Interviewer: The target is an archaeal protein containing a phosphotyrosine protein phosphatase I domain, with this sequence: MNILFVCKWNRFRSKVAEAIFNKINKNPRYKAQSCGFLPGLEISRDIIKAAKESGFPISKKQQGIDFKLLMWSDIIVIVADDIPKEMFERIHQINSKKVIFLGIKDVFGADTEKRKNTIKLIKENMEQLIGKI

The starting binder is an antibody Fv: VH: DVQLQESGPSLVKPSQTLSLTCSVTGDSKSYFFFSWIRKFPGNRLEYMGYVLFFGVSEYNPSLKSRISITRDTSKNQYYLDLNSVTTEDTATYYCANGYLAYWGQGTLVTVSA VL: DIVLTQSPATLSVTPGNSVSLSCRASQSIDYSLHWYQQKSHESPRLLIKAAYTRNSGIPSRFSGSGSGTDFTLSINSVETEDFGMYFCQQDKKLPYTFGGGTKLEIK

In silico complex, binder last:
């Protein structure tokens, strides 16, 4: 069972979701990856610091959403609030994929406390996700 | 990089269907969706809609039942059909990748009797 | 639809001086605003992504700022090649929309 976490840039929200899921998931049948809707924003030192201090260190690897990732996935989790839902709602009708929307806002700038609060929100959503699958 | 080129008629009569082709070269198979945009006289830009690489399309509500955006993966081409055109559809038409970083050169289409 | 209002409509500047262009959204779009340049007889060129990130190959004299509803494109020490149209564009919600543009012209 393959889970794809999607945010806009694959620099924060989806990276953190993948890291949290991998740390708290105990079922070896589930595998996770993350990607961005639009490539092009780098993972800043602030993001890496906030993730590490929250206990969920992330890698610097980034990738854009593409055909191979979509075909690999069984469950698509749209972490972000800034991706058009319409683009993903029809995917499950055509490809029988489950799509989940979390609607989590991005954090810009060097606001470490806001980033940590967002990481906590993502963690809560990952705990709920694991309870349902 | 991806390169895009629009082609089609430069003159269309009112009530006819405007049909354009976007030919794409480069790493286009990786992009999630492709878009059509038009620029009216007076520099107003309008996003017309997109087609996903699965062939699913969504359109600007202002164009509703008049528009069709489709693709042919074997030819790496994307198509715009706009039905029942009027002189108000006179514009320069662009295709672009989904995040609008790569645009074609544009093609001017005049709708005139 | 989210309306983007650009001001001024026309901005006249002597090369070497600095300018700021405004884009205001009818509702909050957070950082989902992008800036384009379009010169005569050319297609639009992406300058700034996500309100403040320069696209690859864009000179450092271009910078963006703002969030929510109020956004600014700044050009420090305008060069002769910078004259043309500038558009903002939002991708927070469909349909994506563009501002009406600012024409940057020589004074």
């Amino acid at each position: 069972m393959n889970i794809l976490f999607v945010c806009k840039w694959n620099r924060f929200r989806s990276k953190v979701a993948e890291a949290i899921f991998n740390k708290i998931n105990k079922n070896p049948r589930y595998k996770a990856q993350s990607c961005g809707f639009l490539p092009g924003l780098e993972i800043s030192r602030d993001i890496i610091k906030a993730a590490k201090e929250s206990g969920f260190p992330i890698s610097k690897k980034q990738q854009g959403i593409d055909f191979k990732l979509l075909m690999w996935s069984d469950i698509i989790v749209i972490v972000a609030d800034d991706i058009p839902k319409e683009m993903f709602e029809r995917i499950h009708q055509i490809n029988s994929k489950k799509v989940i929307f979390l609607g989590i806002k991005d954090v810009f700038g060097a606001d470490t406390e806001k980033r940590k609060n967002t990481i906590k929100l993502i963690k809560e959503n990952m705990e709920q996700l694991i309870g349902k699958i | 990089d991806v390169q895009l080129q629009e082609s089609g008629p430069s003159l269309v009569k009112p009530s006819q269907t405007l049909s354009l082709t976007c030919s794409v070269t480069g790493d286009s198979k990786s992009y999630f969706f492709f878009s059509w945009i038009r620029k009216f006289p007076g520099n107003r830009l309008e996003y017309m809609g997109y087609v996903l690489f699965f062939g699913v399309s969504e359109y600007n509500p202002s164009l509703k039942s008049r528009i069709s955006i489709t693709r042919d993966t074997s030819k790496n081409q994307y198509y715009l059909d706009l039905n029942s055109v009027t002189t108000e559809d006179t514009a320069t038409y662009y295709c672009a990748n989904g995040y609008l970083a790569y645009w074609g050169q544009g093609t001017l289409v005049t709708v005139s009797a | 639809d989210i309306v983007l209002t650009q001001s001024p409509a026309t901005l006249s500047v002597t090369p070497g001086n600095s300018v700021s262009l405004s884009c205001r959204a009818s509702q909050s779009i957070d950082y989902s605003l992008h800036w384009y340049q379009q010169k005569s007889h050319e297609s639009p060129r992406l300058l700034i992504k996500a309100a403040y990130t320069r696209n690859s190959g864009i000179p450092s004299r271009f910078s963006g700022s703002g969030s929510g509803t109020d956004f600014t494109l700044s050009i420090n020490s305008v060069e002769t090649e910078d004259f043309g149209m500038y558009f903002c564009q939002q991708d927070k919600k469909l349909p994506y929309t563009f501002g009406g543009g600012t024409k940057l012209e020589i004074k």

Where does it sit?

Designer: Binder residues carry VH or VL, numbered sequentially along each chain, and all others are the target's. VH covers a hydrophobic patch that includes Phe37, Phe67, Leu70, Met87 and Ile91, with Arg90 at its edge. VL meets loops bearing Lys8, Trp9, Asp81 and Phe108. Every structure and binding verdict here comes from computation, not experiment.

Interviewer: What happens with VH p.Phe53Asn and VL p.Leu94Ser?

Designer: That mutant scores far below the starting design. VH Phe53 in CDR-H2 lies against Asp66, Phe67 and Leu70, whereas asparagine only grazes Phe67. In CDR-L3, serine gives up the hold VL Leu94 has on Pro84 and Glu86. New contacts appear elsewhere, but apparently cannot make up for the lost nonpolar packing.

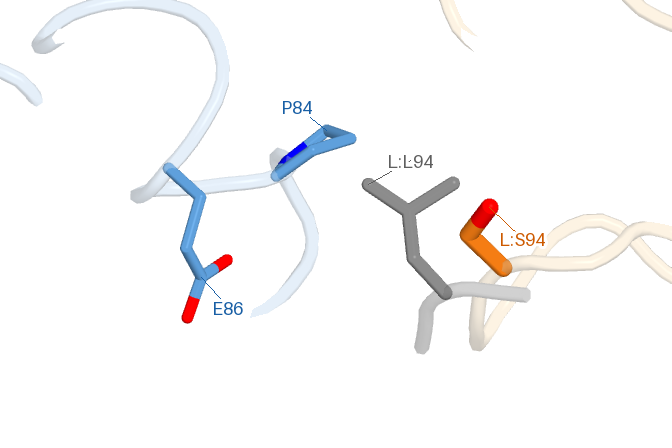
VL p.Leu94Ser beside target Pro84 and Glu86, with the old side chain gray, the new one orange and target residues blue. These views use one predicted model apiece and draw its polar contacts as dashes; a bond that most other predictions lack is treated as absent in the text.

Interviewer: And VH p.Ser30Lys with VL p.Lys92Thr?

Designer: The pair is predicted to be harmful. VH position 30, in CDR-H1, only skims the target with either residue. VL Lys92 in CDR-L3 forms a salt bridge with Asp81 and rests against Asp82, and the short, neutral threonine does neither. Losing that charge pairing is the likelier cause.

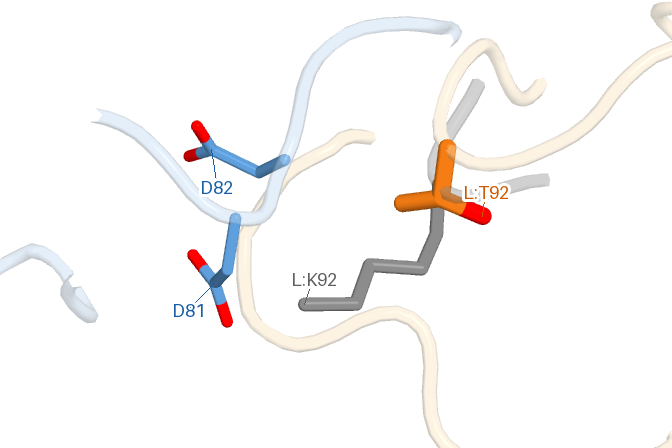
VL p.Lys92Thr with target Asp81 and Asp82.

Interviewer: How does VH p.Phe53Ile fare alongside VL p.Ser32Val?

Designer: It comes out far behind in the prediction. Isoleucine keeps Phe67 but loses Asp66 and Leu70. In CDR-L1, VL Ser32 hydrogen-bonds to Lys8, which a valine side chain cannot do, and valine lies against Asp82 instead. Either change could be responsible.

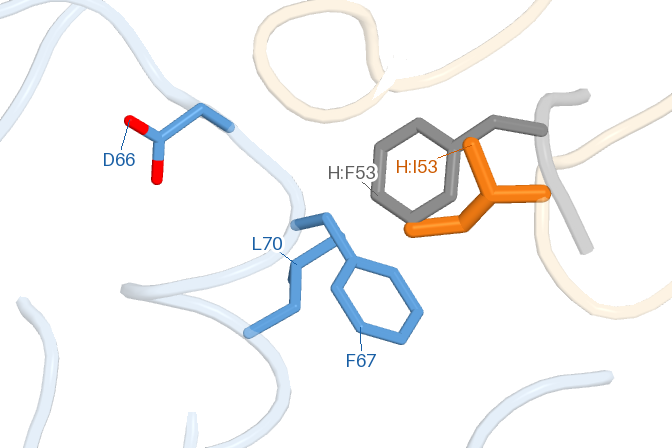
VH p.Phe53Ile with target Asp66, Phe67 and Leu70.

Interviewer: What about VH p.Tyr50Lys with VL p.Tyr31Ile?

Designer: This is expected to be a much weaker binder. In the starting design, VH Tyr50 in CDR-H2 meets Met87, and VL Tyr31 in CDR-L1 meets Phe108. The mutant has no reliable modelled placement, so I can only suggest that these hydrophobic partners favor aromatic rings.

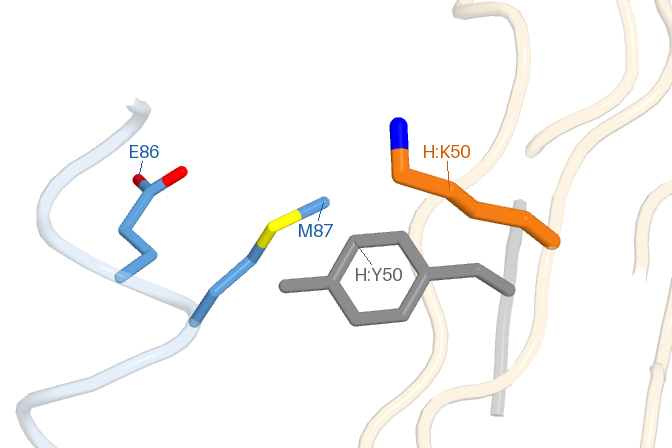
VH p.Tyr50Lys with target Glu86 and Met87.

Interviewer: Suppose VH p.Phe53Ile is paired with VH p.Phe33Gly.

Designer: The mutant scores far below the working design, which is still the starting one. Isoleucine here retains the neighbors of VH Phe53. Glycine, having no side chain, abandons the contacts VH Phe33 makes from CDR-H1 with Phe37 and Met87. That probably leaves a gap, although isoleucine may share the blame.

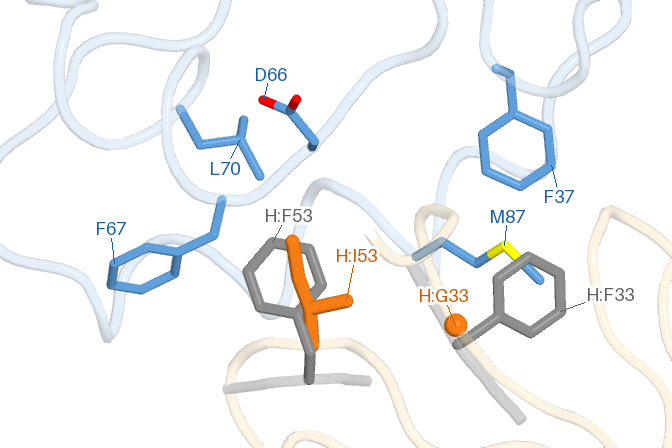
VH p.Phe53Ile and VH p.Phe33Gly with target Phe37, Phe67, Leu70 and Met87.

Interviewer: What do VH p.Tyr99Val and VL p.Tyr96Val do?

Designer: Together they are predicted to be very harmful. Valine in CDR-H3 still touches Leu38, as VH Tyr99 does. In CDR-L3, however, it no longer reaches Pro84 and Met87, the partners of VL Tyr96. This suggests that VL position 96 needs a large side chain.

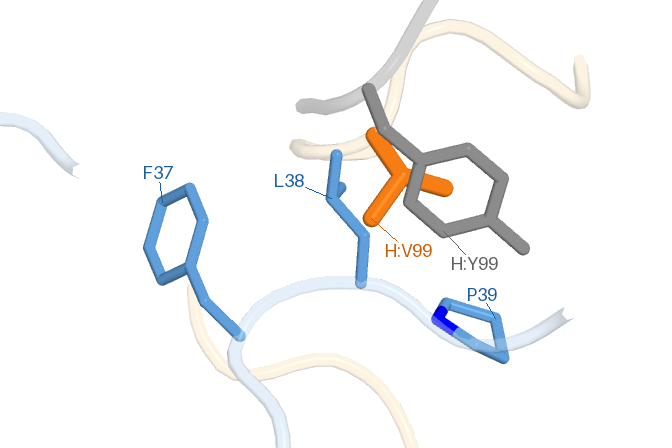
VH p.Tyr99Val with target Phe37, Leu38 and Pro39.

Interviewer: And VH p.Ser57Thr with VL p.Ser32Leu?

Designer: That combination falls far behind in the prediction. Beforehand, the backbone of VH Ser57 in CDR-H2 hydrogen-bonds to Arg90, and VL Ser32 bonds to Lys8. Afterwards the complex is too uncertain to read. Leucine, like valine, puts a nonpolar group where a polar one meets Lys8, a plausible cost.

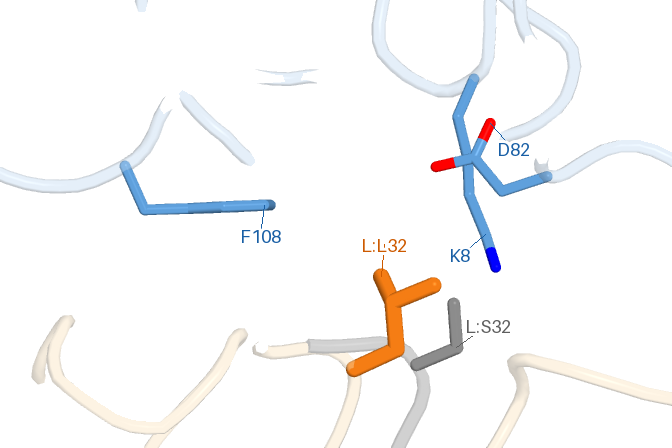
VL p.Ser32Leu with target Lys8, Asp82 and Phe108.

Interviewer: Where does VH p.Phe53Leu with VH p.Tyr99Asp land?

Designer: It scores about level with the working design and is not kept. Leucine holds Asp66 and Phe67 but loses Leu70, while aspartate still touches Leu38. VL Tyr52 also slips off Phe108. Neither replaced ring seems indispensable, though the contacts don't explain why leucine fares better than isoleucine, and the accompanying changes differ.

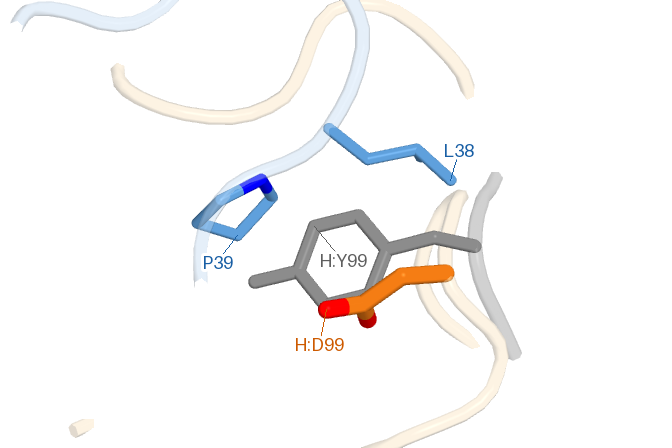
VH p.Tyr99Asp with target Leu38 and Pro39.

Interviewer: What about VH p.Ser57Trp with VH p.Tyr99Leu?

Designer: These are predicted to be harmless, without a gain, so the working design stands. Tryptophan preserves the backbone bond to Arg90 and adds packing against it, while leucine loses Leu38. Elsewhere one hydrogen bond forms and some packing fades. A bond made through the backbone can plausibly survive a much larger side chain.

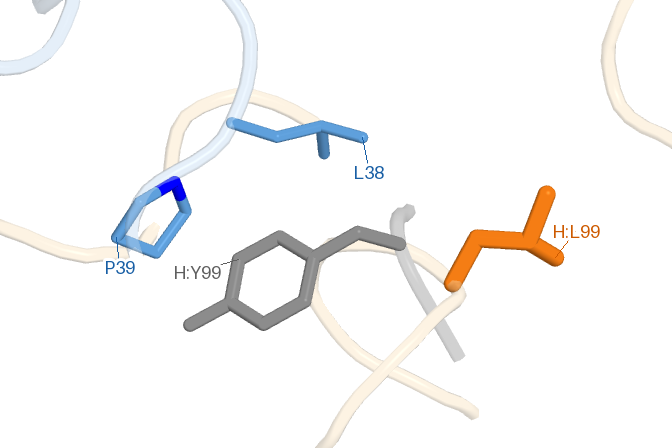
VH p.Tyr99Leu with target Leu38 and Pro39.

Interviewer: How about VL p.Ala50Tyr and VL p.Tyr52Met, both in CDR-L2?

Designer: A much weaker binder is expected. VL Ala50 sits against Trp9 and Phe108, and VL Tyr52 also touches Phe108. No dependable arrangement emerges for the mutant. Tyrosine might crowd the space alanine occupies, or methionine might be a poor substitute for a ring.

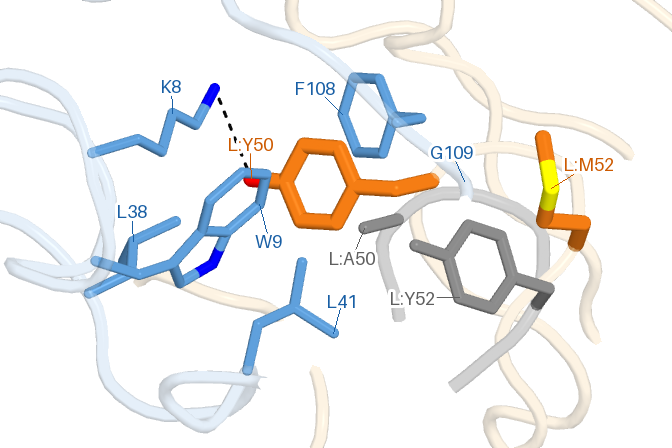
VL p.Ala50Tyr and VL p.Tyr52Met with target Trp9, Leu41 and Phe108.

Interviewer: What comes of VH p.Val56Ile with VL p.Ser32Asn?

Designer: This mutant scores above the starting design and becomes the working design. Isoleucine in CDR-H2 keeps valine's partners, Arg90 and Ile94, with a little more nonpolar bulk. Asparagine preserves the hydrogen bond to Lys8. Elsewhere, VL Asp91 gains a backbone hydrogen bond with Lys8, VL Lys49 bonds to the Gly40 backbone, and VH Tyr99 reaches Pro39. The fit may be snugger, but I can't credit either change alone.

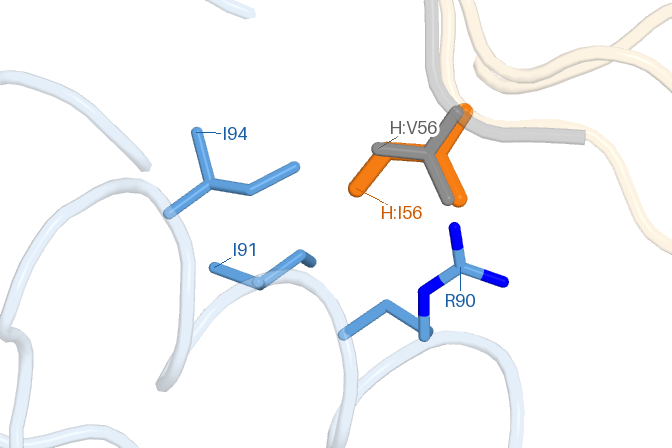
VH p.Val56Ile with target Arg90, Ile91 and Ile94.

Interviewer: On that background, what do VL p.Lys92Arg and VL p.Tyr96Trp do?

Designer: They come out ahead in the prediction, and both carry forward. Arginine keeps the Asp81 salt bridge and adds a hydrogen bond to that residue's backbone, though it remains near the like-charged Lys105. Tyrosine at this stage touches only Pro84, while the broader tryptophan also reaches Phe37 and Met87. VH Phe54 picks up Met71, and VL Asp91 loses its new backbone bond. Each change appears to extend an interaction that already suits the surface.

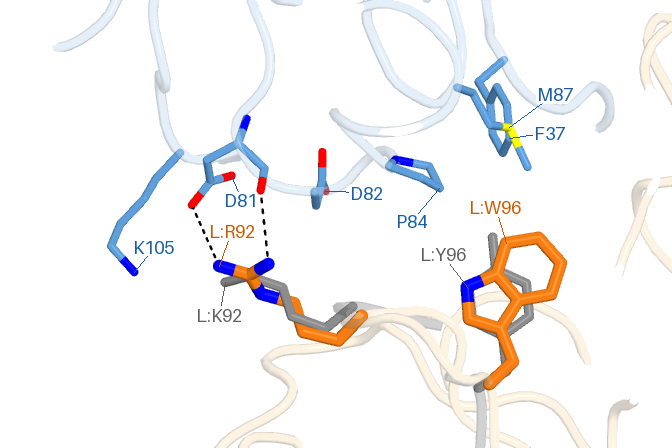
VL p.Lys92Arg and VL p.Tyr96Trp with target Phe37, Asp81, Pro84 and Met87.

Interviewer: And VH p.Leu52Phe with VH p.Ser57Phe?

Designer: The prediction is essentially unchanged, so neither is adopted. At VH position 52 in CDR-H2, phenylalanine adds Phe37 and Phe88 to leucine's contact with Met87. But VH Phe32 loses those same residues and Leu70, while gaining Phe67. The rings seem to compete for one patch. VH position 57 keeps its backbone bond to Arg90.

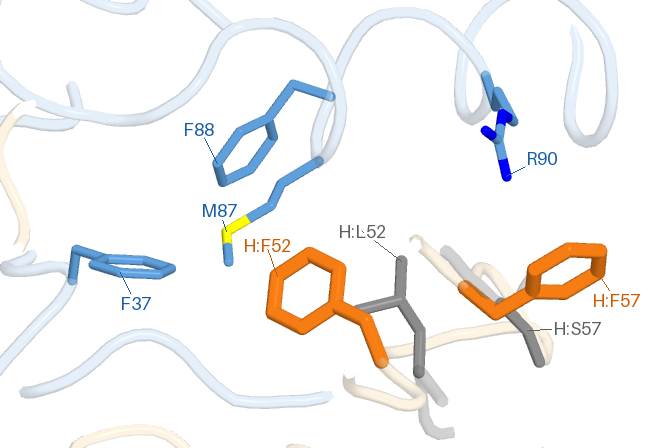
VH p.Leu52Phe and VH p.Ser57Phe with target Phe37, Met87, Phe88 and Arg90.

Interviewer: What happens with VH p.Ser57Lys and VH p.Glu58Arg?

Designer: That mutant scores below the working design. Both the backbone bond from VH Ser57 and the salt bridge from VH Glu58 to Arg90 disappear, and the new arginine merely brushes Glu86 and Glu89. Positive charges probably suit the neighborhood of Arg90 poorly. Farther off, VL Asn32 switches from Lys8 to Asp82.

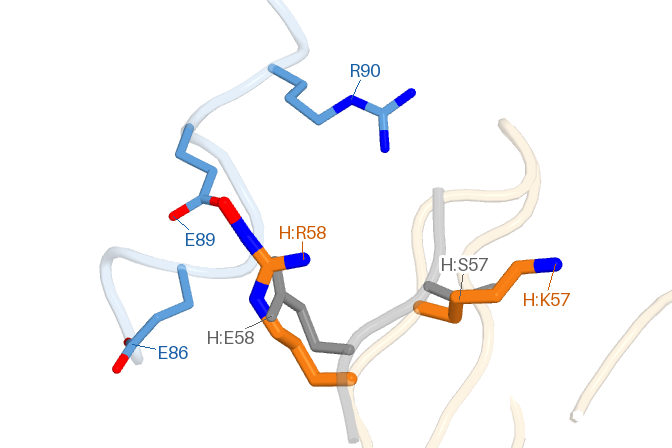
VH p.Glu58Arg and VH p.Ser57Lys with target Glu86, Glu89 and Arg90.

Interviewer: How do VH p.Ser30Asn and VH p.Tyr99Gly fare?

Designer: The mutant is expected to be a stronger binder, and it becomes the working design. Serine only skims Ile65 and Asp66, but with asparagine the backbone hydrogen-bonds to the backbone of Phe67. Glycine gives up tyrosine's packing on Leu38 and Pro39, just grazing Leu38. The new bond may outweigh that loss, or glycine may let CDR-H3 relax.

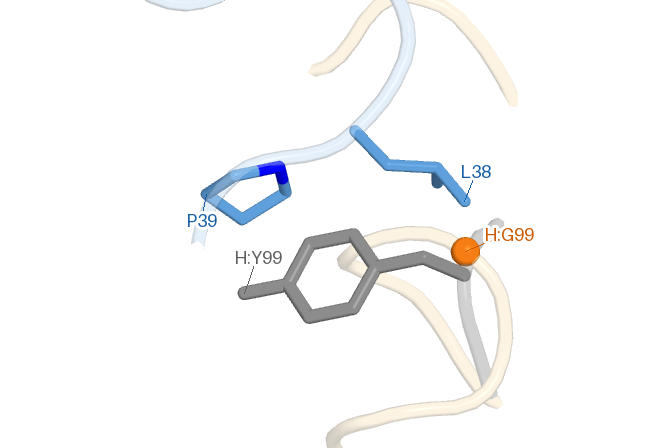
VH p.Tyr99Gly with target Leu38 and Pro39.

Interviewer: What about VH p.Gly98Leu with VL p.Ala50Trp?

Designer: The pair is predicted to be harmful. Leucine in CDR-H3 hardly meets the target, much like glycine. Tryptophan keeps alanine's current partners, Leu41 and Phe108, and adds Trp9, Arg11 and Asp106. Yet VH Ile56 loses Ile91, and VH Ser57 loses its bond to Arg90. Added bulk may shift the whole Fv, so more local contact need not help.

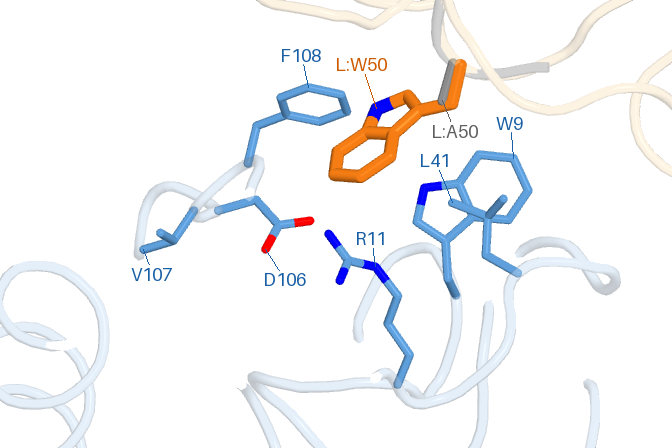
VL p.Ala50Trp with target Trp9, Arg11, Leu41, Asp106 and Phe108.

Interviewer: And VH p.Phe54Ser with VL p.Asn32Pro?

Designer: This scores far below the working design. From CDR-H2, VH Phe54 covers Phe67, Leu70, Met71 and Ile91, none of which serine holds. Proline cannot make asparagine's hydrogen bond to Lys8, and nearby VL packing on Trp9, Leu41 and Phe108 is lost. Both changes probably cost something.

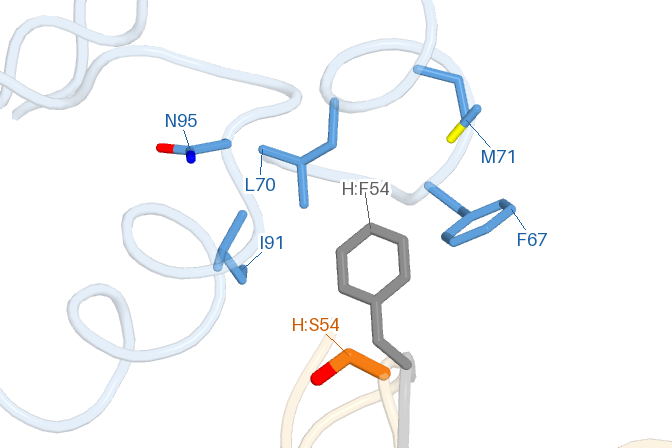
VH p.Phe54Ser with target Phe67, Leu70, Met71 and Ile91.

Interviewer: Which design is best overall?

Designer: The one carrying VH p.Ser30Asn, p.Val56Ile and p.Tyr99Gly with VL p.Ser32Asn, p.Lys92Arg and p.Tyr96Trp. It scores far above the start, with a confidently modelled interface: VH: DVQLQESGPSLVKPSQTLSLTCSVTGDSKNYFFFSWIRKFPGNRLEYMGYVLFFGISEYNPSLKSRISITRDTSKNQYYLDLNSVTTEDTATYYCANGGLAYWGQGTLVTVSA VL: DIVLTQSPATLSVTPGNSVSLSCRASQSIDYNLHWYQQKSHESPRLLIKAAYTRNSGIPSRFSGSGSGTDFTLSINSVETEDFGMYFCQQDRKLPWTFGGGTKLEIK

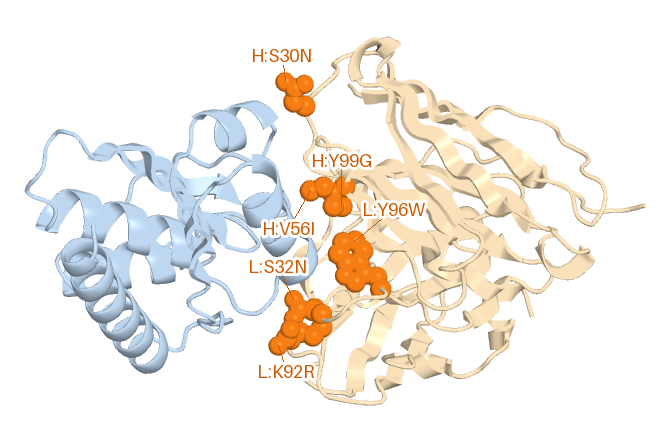
The final complex, with the target pale blue, the binder pale orange and side chains that differ from the start as orange spheres.

Interviewer: So what does this target want from a binder?

Designer: The predictions favor broad hydrophobic cover over the patch around Phe37, Phe67, Leu70, Met87 and Ile91. That means aromatics at VH positions 32, 33, 50 and 54, phenylalanine or perhaps leucine at VH 53, isoleucine at VH 56 and tryptophan at VL 96. VL Tyr31 and VL Tyr52 cover Phe108.

Around that core, they favor matched polar partners: VH Glu58 for Arg90, VL Arg92 for Asp81, and VL Asp91 with a small hydrogen-bonding residue such as VL Asn32 for Lys8. VH Asn30 accompanies a backbone bond to Phe67, while VH positions 57 and 99 accept varied side chains.

They disfavor stripping the hydrophobic core, placing positive charge beside Arg90, nonpolar residues at VL 32 and large rings at VL 50. Since every mutant pairs two changes, each single-position preference remains an inference.